Mutations in a minibinder against an MpsC domain protein

The surface covered by this binder was mainly a face of β-strands, with hydrophobic side chains lying among charged ones, bordered by loops and a helix. It belongs to the Na+-translocating membrane potential-generating system MpsC domain-containing protein, of which the sequence here may be a single domain. The binder was a helical design of 71 residues.

Target sequence: MTKGQVEAQISEAISKFEFEHMGRGPERIRTIIFQDMIVIRIKGFLSVSEKSLSQTKEGVELVKRMRTALFENARDLLEETIKSVIDVDIISTYSDVSTRTGEKIIAIVADRDIEKTII

Starting binder: MSEEEELERLFRIMSRYYRKNIRESRGRPGEERGYKELLEALERLRKIVKNYPPKEAINKLYLIFGPVILQ

Computed backbone of the complex, before any changes:
Amino acid sequence: MTKGQVEAQISEAISKFEFEHMGRGPERIRTIIFQDMIVIRIKGFLSVSEKSLSQTKEGVELVKRMRTALFENARDLLEETIKSVIDVDIISTYSDVSTRTGEKIIAIVADRDIEKTII
Amino acid sequence: MSEEEELERLFRIMSRYYRKNIRESRGRPGEERGYKELLEALERLRKIVKNYPPKEAINKLYLIFGPVILQ
């Protein structure tokens, strides 16, 4: 498989994961592999109600706390999903949700250069 | 502006965003820790992108971090 095909397979797997475990599918997912890192952007992650709630400081905090808790509960399954596409171990996984744009970023650090495992 | 200067500018913008969020999340340890971890991942990425042509790295950063960069 090419690097672009692997990136697309990761995006597809994350989309299925989000639908099955978070209750809604995202609008668009982009995945880019940078050596030992995978960086994923999820567009359309927050619902209309979550964006509306994010109009206040208190609402932003509530949405971020909820999404952080949901991510932590699903962390192991997310990592298993990534490992089903690429043969690496995962050292760390980070995420951030933008309440301004309703997008999520996930950064994943693998135990080795992923691009070299694809060849 | 050269592509190398633009790449450095993008990392300054992204770093500023996460540092701001770290400061604003003081008193909320779980949230603060999350932002600190993302800043750490970003600094790792800053080193990694030096192994790519600057124009390619710039394009990829916009694809992923566009919402952060354009704020």

Nothing was measured in a lab, and every structure and outcome below is a computed prediction.

At the start, the binder's second helix ran from target Y94, S95 and D96 to the stretch of target between F34 and M37. The loop after it met target F34, Q35 and E115, and the third helix lay against target R30, I32, V39 and R41. In each round, a script made one or more mutations in the best design so far, called the reference. All mutations were in the binder, and target residues are marked as such.

Round 1. With K60M, the binder was predicted to bind the target much less tightly than the starting design did. Binder K60, in helix 3, had rested against target I32 and F34, with its positive charge close to that of target K3. Methionine offered a similar reach without the charge repulsion, yet the variant could not be placed reliably on the target. The old contacts did not explain the loss. The starting design remained the reference.

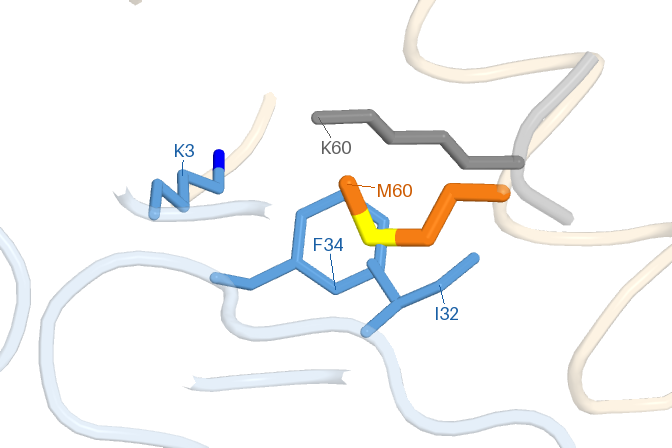
K60M beside target K3, I32 and F34, with the old side chain in gray, the new one in orange and the target's residues in blue. Throughout, dashed lines are the polar contacts of just the one model drawn; the description keeps to bonds found in a majority of the models.

Round 2. Summed up in a word, the prediction for A41I, L45F and L63Y together was worse. In helix 2, binder A41 had touched target Y94, and binder L45 had lain against target F34 and M37. In helix 3, binder L63 had contacted target R30 and I32 and made a backbone hydrogen bond to target R41. All three replacements were bulkier, and no dependable binding arrangement emerged. Crowding was a plausible cause, although no single mutation could be blamed. The reference was unchanged.

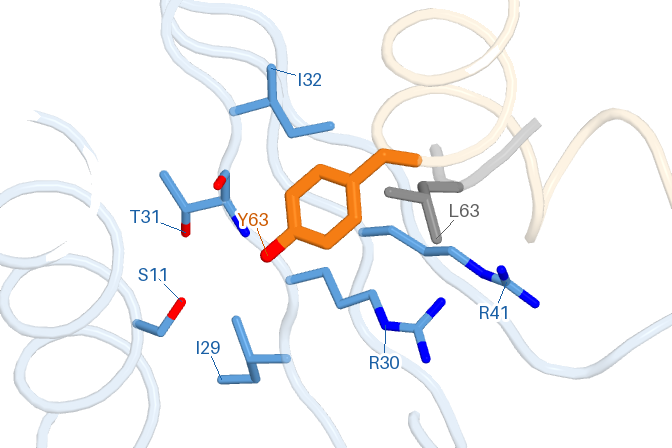
L63Y among target residues including R30, I32 and R41.

Round 3. Predicted affinity after L38M stood far above that of the reference. Binder L38, in helix 2, had sat against target S95 and D96, both polar, whereas the methionine reached target Y94, I105 and A107. Methionine is longer and more flexible than leucine and has no branch, which probably let it settle among these more hydrophobic partners on the strands. As the only mutation in the round, it could take the credit. This variant became the reference.

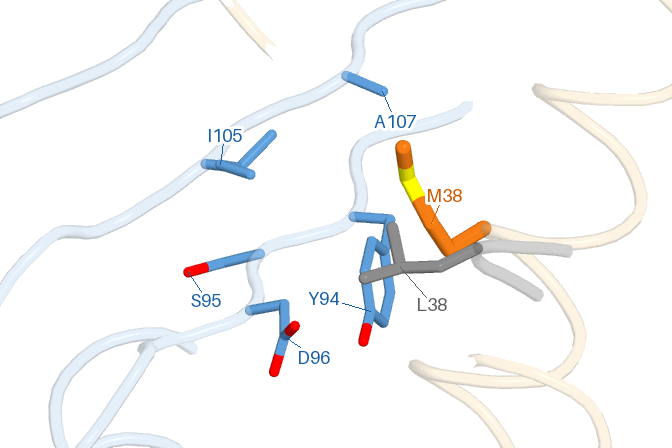
L38M with target Y94, S95, D96, I105 and A107.

Round 4. The computed binding outcome for E37S, I48Q and Q71T, compared with the reference, was a large loss. At binder position 37, serine traded contact with target Y94 for a hydrogen bond to target S92. Binder Q48 stayed against target F34 and Q35 and formed a hydrogen bond to the latter, but lost the isoleucine's contact with target M37. The binder's last residue only grazed target R100, before and after. The binder also shifted, and its R44 and L45 both came away from target M37. The new hydrogen bonds probably did not make up for the lost hydrophobic packing. None of the mutations was kept.

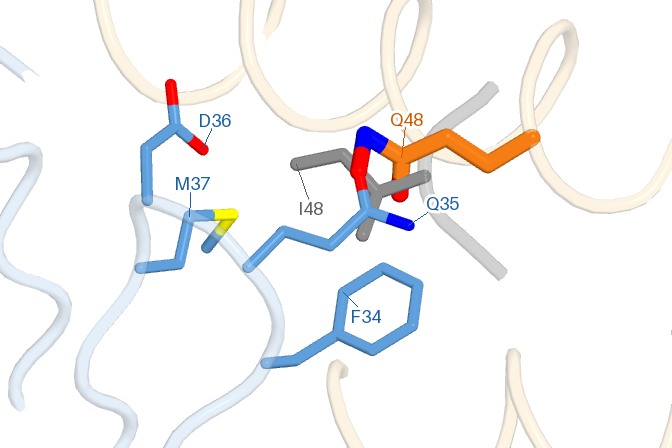
I48Q with target F34, Q35, D36 and M37.

Round 5. E31K, G34Y and M38I together appeared to impair modelled binding severely. All three lay in helix 2. Binder E31 had touched target R65 while sitting near the negative charge of target E61, binder G34 had no consistent partner, and binder M38 had contacted target Y94, I105 and A107. The variant's position on the target was too uncertain to read new contacts from. The shorter, branched isoleucine may have lacked methionine's reach, or the tyrosine may have found too little room, but the effects could not be separated. The reference was retained.

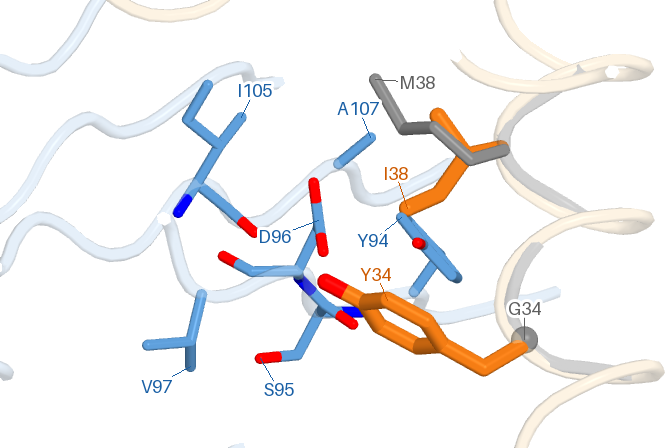
G34Y and M38I near target Y94, S95, D96, I105 and A107.

Round 6. Carrying E8R, the binder formed a predicted interaction with the target that was far weaker than that of the reference. Binder E8, in helix 1, had made no lasting contact with the target, and the variant had no well-defined binding mode, so contacts gave no explanation. Reversing the charge might have disturbed the binder's own helices, but that was only a guess. The mutation was dropped.

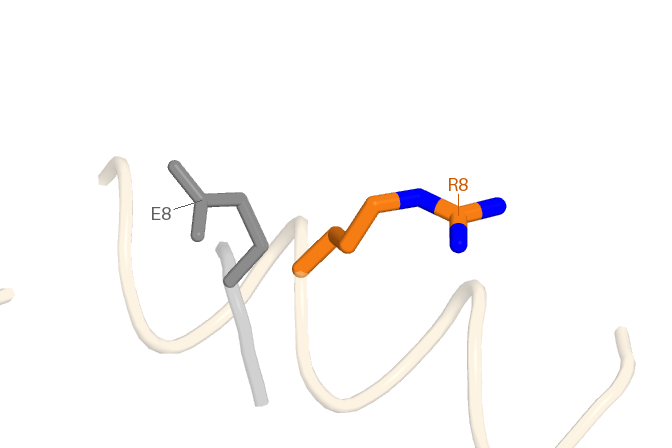
E8R, with no target residue near enough to be drawn.

Round 7. With G30E, L63I and G66A, the binder was predicted to bind the target more tightly. The new binder E30, in helix 2, just reached target T68. In helix 3, binder I63 kept the leucine's contacts with target R30 and I32 and its backbone hydrogen bond to target R41, while binder A66 brushed target R41 as the glycine had. So little changed at the interface that the benefit may have come from replacing two helical glycines with residues that favor a helix. No mutation was tested alone, and all three joined L38M in the new reference.

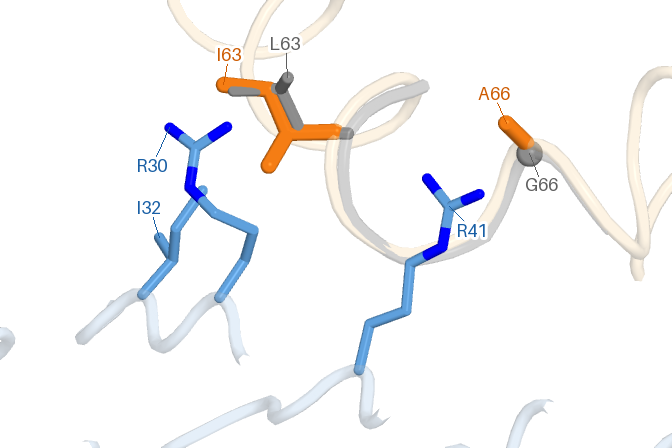
L63I and G66A with target R30, I32 and R41.

Round 8. Put briefly, the prediction for E31D, E40Y and I48Q was much worse. Binder D31 only skimmed the target helix around E61, while binder Y40 lay against target Y94, which the glutamate had hardly reached. Binder Q48 kept contact with target M37 and formed a hydrogen bond to target D36, but left target F34 and Q35. Contacts gained elsewhere, including a hydrogen bond from binder Q71 to target R100, did not rescue the design. Both this round and round 4 contained I48Q, which suggested, without isolating it, that the position needed a hydrophobic side chain spanning target F34 and M37. The variant was set aside.

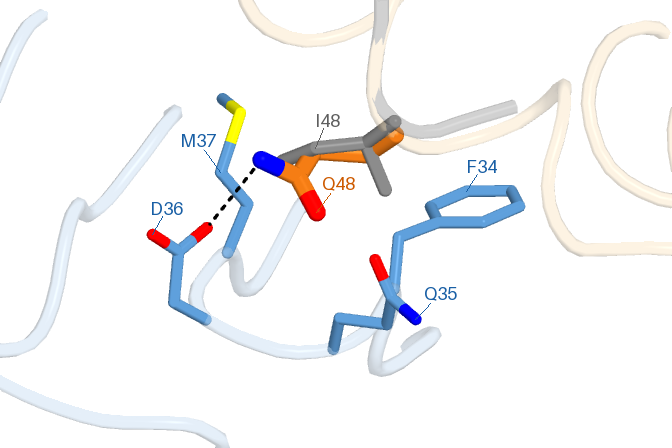
I48Q beside target F34, Q35, D36 and M37.

Round 9. Expected affinity after R44K and L45N stood far below that of the reference. In helix 2, binder R44 had formed a salt bridge with target D36 and leaned on target M37 and V109, while binder L45 had covered target F34 and M37. No reliable complex was obtained for the variant. Lysine kept the charge but lacked arginine's broad hydrogen-bonding head, and asparagine put a polar amide at a hydrophobic site. Either could have caused the loss, and neither was kept.

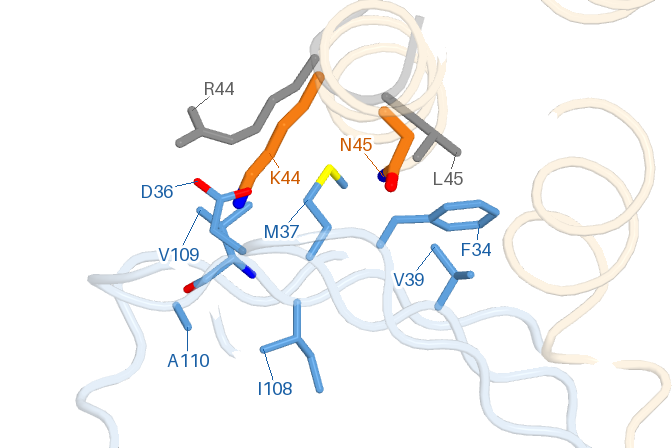
L45N and R44K near target F34, D36, M37 and V109.

Round 10. Against the reference, the predicted binding outcome for E31D and E37R was a wash. Binder D31 kept a negative charge near target E61, so that repulsion remained. Binder R37 lay against target Y94 as the glutamate had, although it brought a positive charge near target R75. Glutamate and arginine both have a hydrocarbon stem that can rest on an aromatic ring, which may have mattered more here than the sign of the charge. The reference stayed as it was.

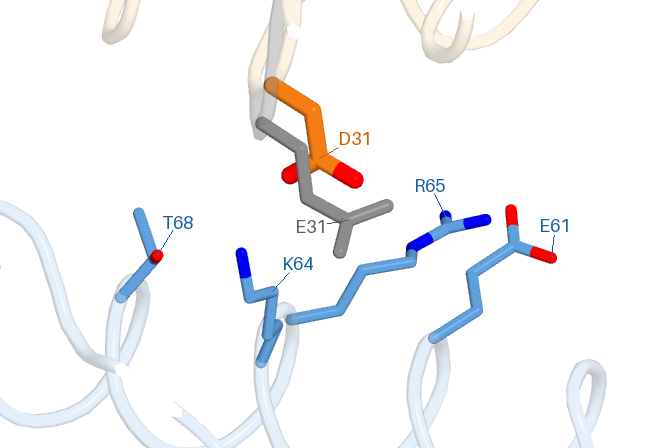
E31D with target E61, K64, R65 and T68.

Round 11. E37L and L45M appeared to impair computed binding greatly. Binder L37 still touched target Y94, and binder M45 kept target F34 and M37 while also reaching target V39. Elsewhere, binder L61 gained contact with target F34, binder E31 was no longer close to target E61, and binder A41 lost contact with target Y94. Most of these changes looked harmless or helpful, so the contacts did not account for a loss this large. Neither mutation went forward.

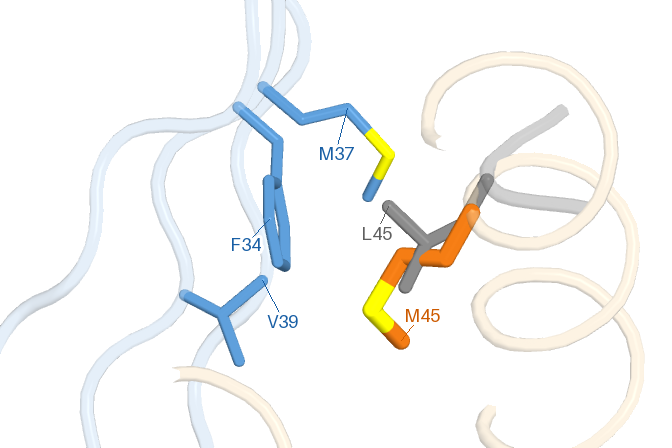
L45M with target F34, M37 and V39.

Round 12. Carrying Y18K, the binder formed a modelled interaction much weaker than that of the reference. Binder Y18 had reached from helix 1 to lie against target D96 and form a hydrogen bond with it. A lysine could in principle have paired with that aspartate, but the variant found no convincing position on the target. The aromatic ring may have supplied packing, at the interface or within the binder, that lysine could not. The tyrosine was retained.

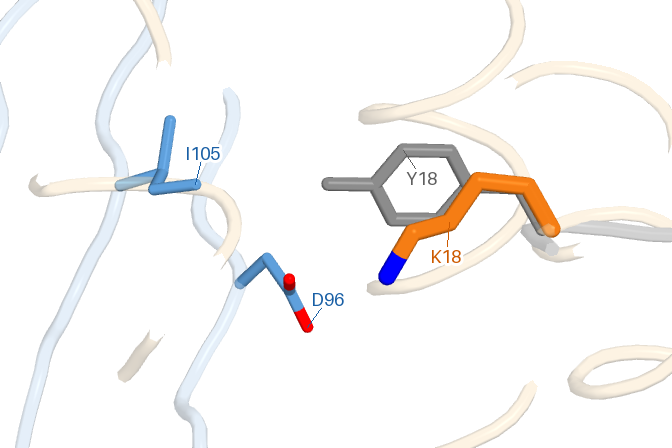
Y18K with target D96 and I105.

Round 13. With Y52E, the binder was predicted to hold the target far less tightly. Binder Y52, in the loop between helices 2 and 3, had nestled against target F34, Q35 and E115, with hydrogen bonds to the backbone of target Q35 and to target E115. The variant's placement was uncertain. Glutamate removed the ring and would have set a negative charge beside target E115, and both changes probably hurt. The reference was unchanged.

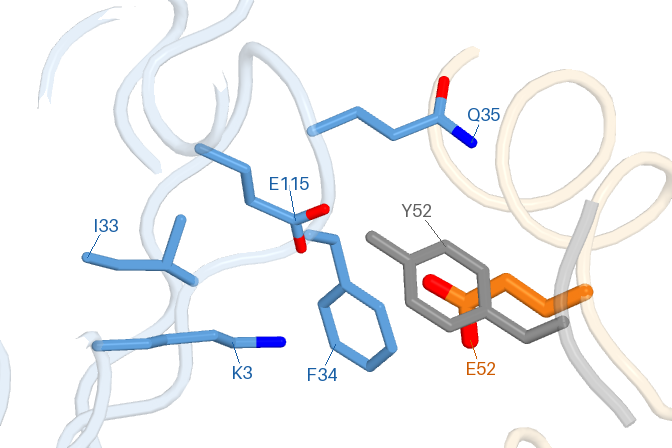
Y52E near target F34, Q35 and E115.

Round 14. In short, the prediction for E40I and E43R was much better. In helix 2, binder I40 settled against target Y94, which the glutamate had only grazed, while binder position 43 had no regular partner before or after. Elsewhere, binder E30 gained a backbone hydrogen bond to target E61, and binder R28 met target K57 despite their like charges. Binder Y18 lost its contacts with target D96, and binder P67 left target E103. Hydrophobic packing on target Y94 was a plausible contributor, but E43R could have acted within the binder, and a tyrosine touching the same residue had not been enough in round 8. Both mutations entered the reference.

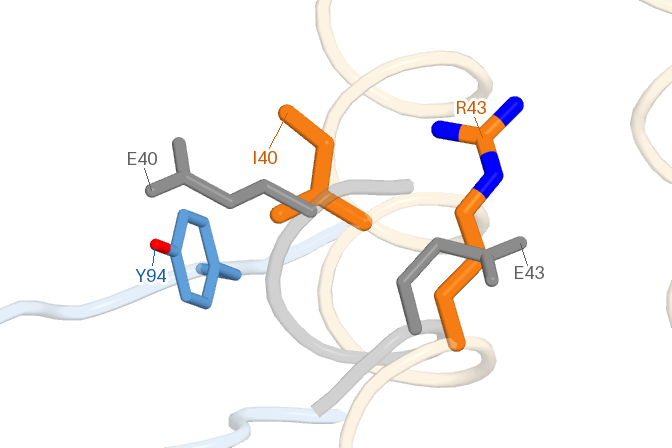
E40I and E43R with target Y94.

Round 15. Modelled affinity after E30S and P67E stood far below that of the reference. By now binder E30 lay along target E61, K64 and R65 and formed a hydrogen bond to target T68. Binder P67, in helix 3, rested on target R41 and made a backbone hydrogen bond to target R100. The variant gave no trustworthy complex. Serine may have been too short to span the target helix, or losing the proline may have altered the shape of helix 3. Both mutations were discarded.

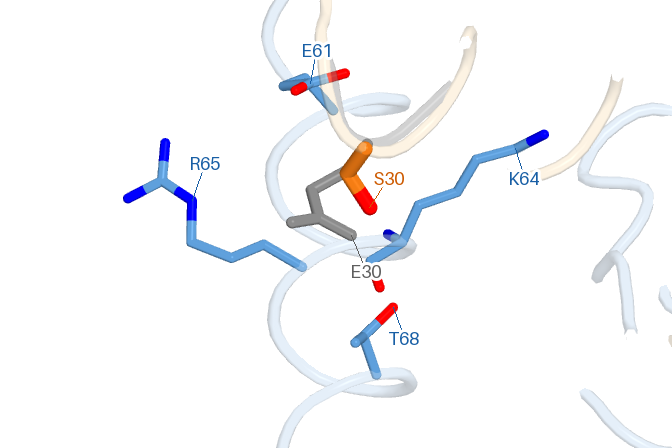
E30S with target E61, K64, R65 and T68.

Round 16. The predicted binding outcome for P67Y, relative to the reference, was a heavy loss. A large aromatic side chain replaced the compact ring that had sat against target R41, and the binder could no longer be positioned with any certainty. This isolated binder position 67 and, together with round 15, suggested that proline's small size or constrained backbone mattered there. The proline stayed.

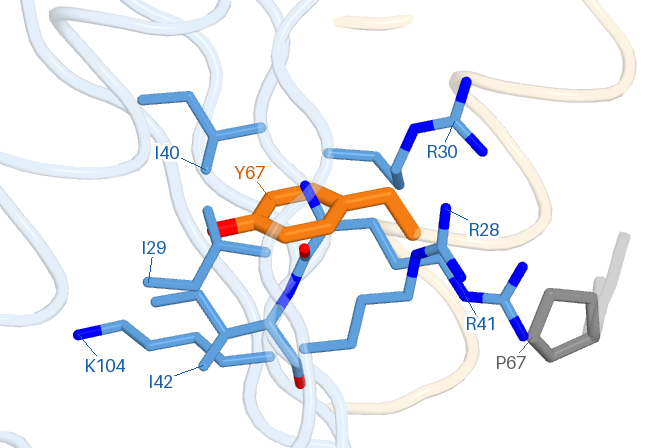
P67Y among target residues including R30, I40 and R41.

Round 17. M38Y, I40L and I64E together appeared to impair predicted binding badly. In the reference, binder M38 contacted target S95, D96 and I105, and binder I40 touched target Y94. Binder I64, in helix 3, was surrounded by target R30, I32, V39, I40 and R41. No clear binding mode remained in the variant. Burying a charge at position 64 was a likely cost, even with arginines nearby, as was fitting a rigid ring at position 38, but neither was tested alone. The reference was kept.

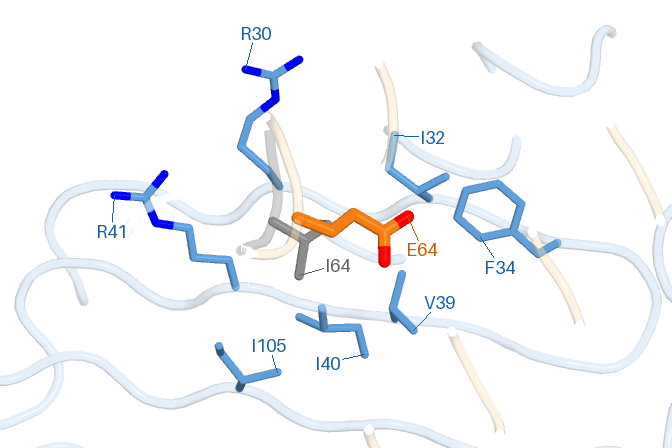
I64E near target R30, I32, V39, I40 and R41.

The best design overall came from round 14. It carried G30E, L38M, E40I, E43R, L63I and G66A, and was predicted to bind far better than the starting design.

Final binder: MSEEEELERLFRIMSRYYRKNIRESRGRPEEERGYKEMLIALRRLRKIVKNYPPKEAINKLYIIFAPVILQ

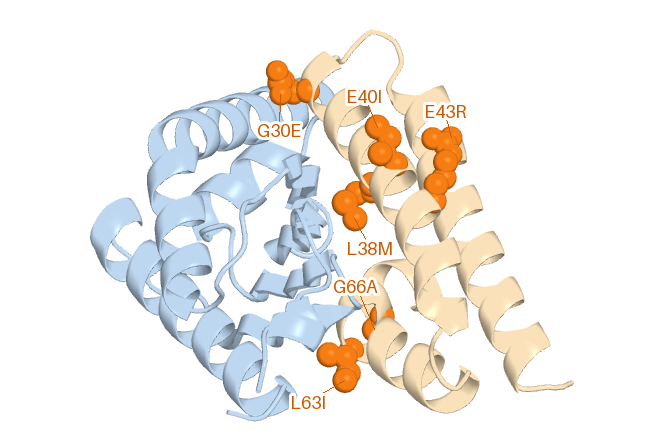
The whole final complex, with the target in pale blue, the binder in pale orange and the side chains that differ from the start as orange spheres.

The predictions favored a binder that laid closely fitting hydrophobic side chains across the target's strands. The clearest preference was for methionine at binder position 38, within reach of target I105. In the best design, binder I40 and A41 met target Y94, binder L45 and I48 covered target F34 and M37, and binder I63 and I64 lay against target R30 and I32. Around these, binder R44 paired with target D36, and binder E30 reached the target helix. Apart from position 38, support for these choices, and for replacing the helical glycines at 30 and 66, came only from combined mutations.

Single mutations favored keeping the binder's aromatic, hydrogen-bonding Y52, its long, charged K60 and its compact P67, along with E8 and Y18, although these last two lay outside the final interface. The predictions went against designs with polar residues at binder positions 45, 48 or 64, or with aromatic rings at 38, 45 or 63. They did not reliably reward extra contacts or the removal of a like-charge pair.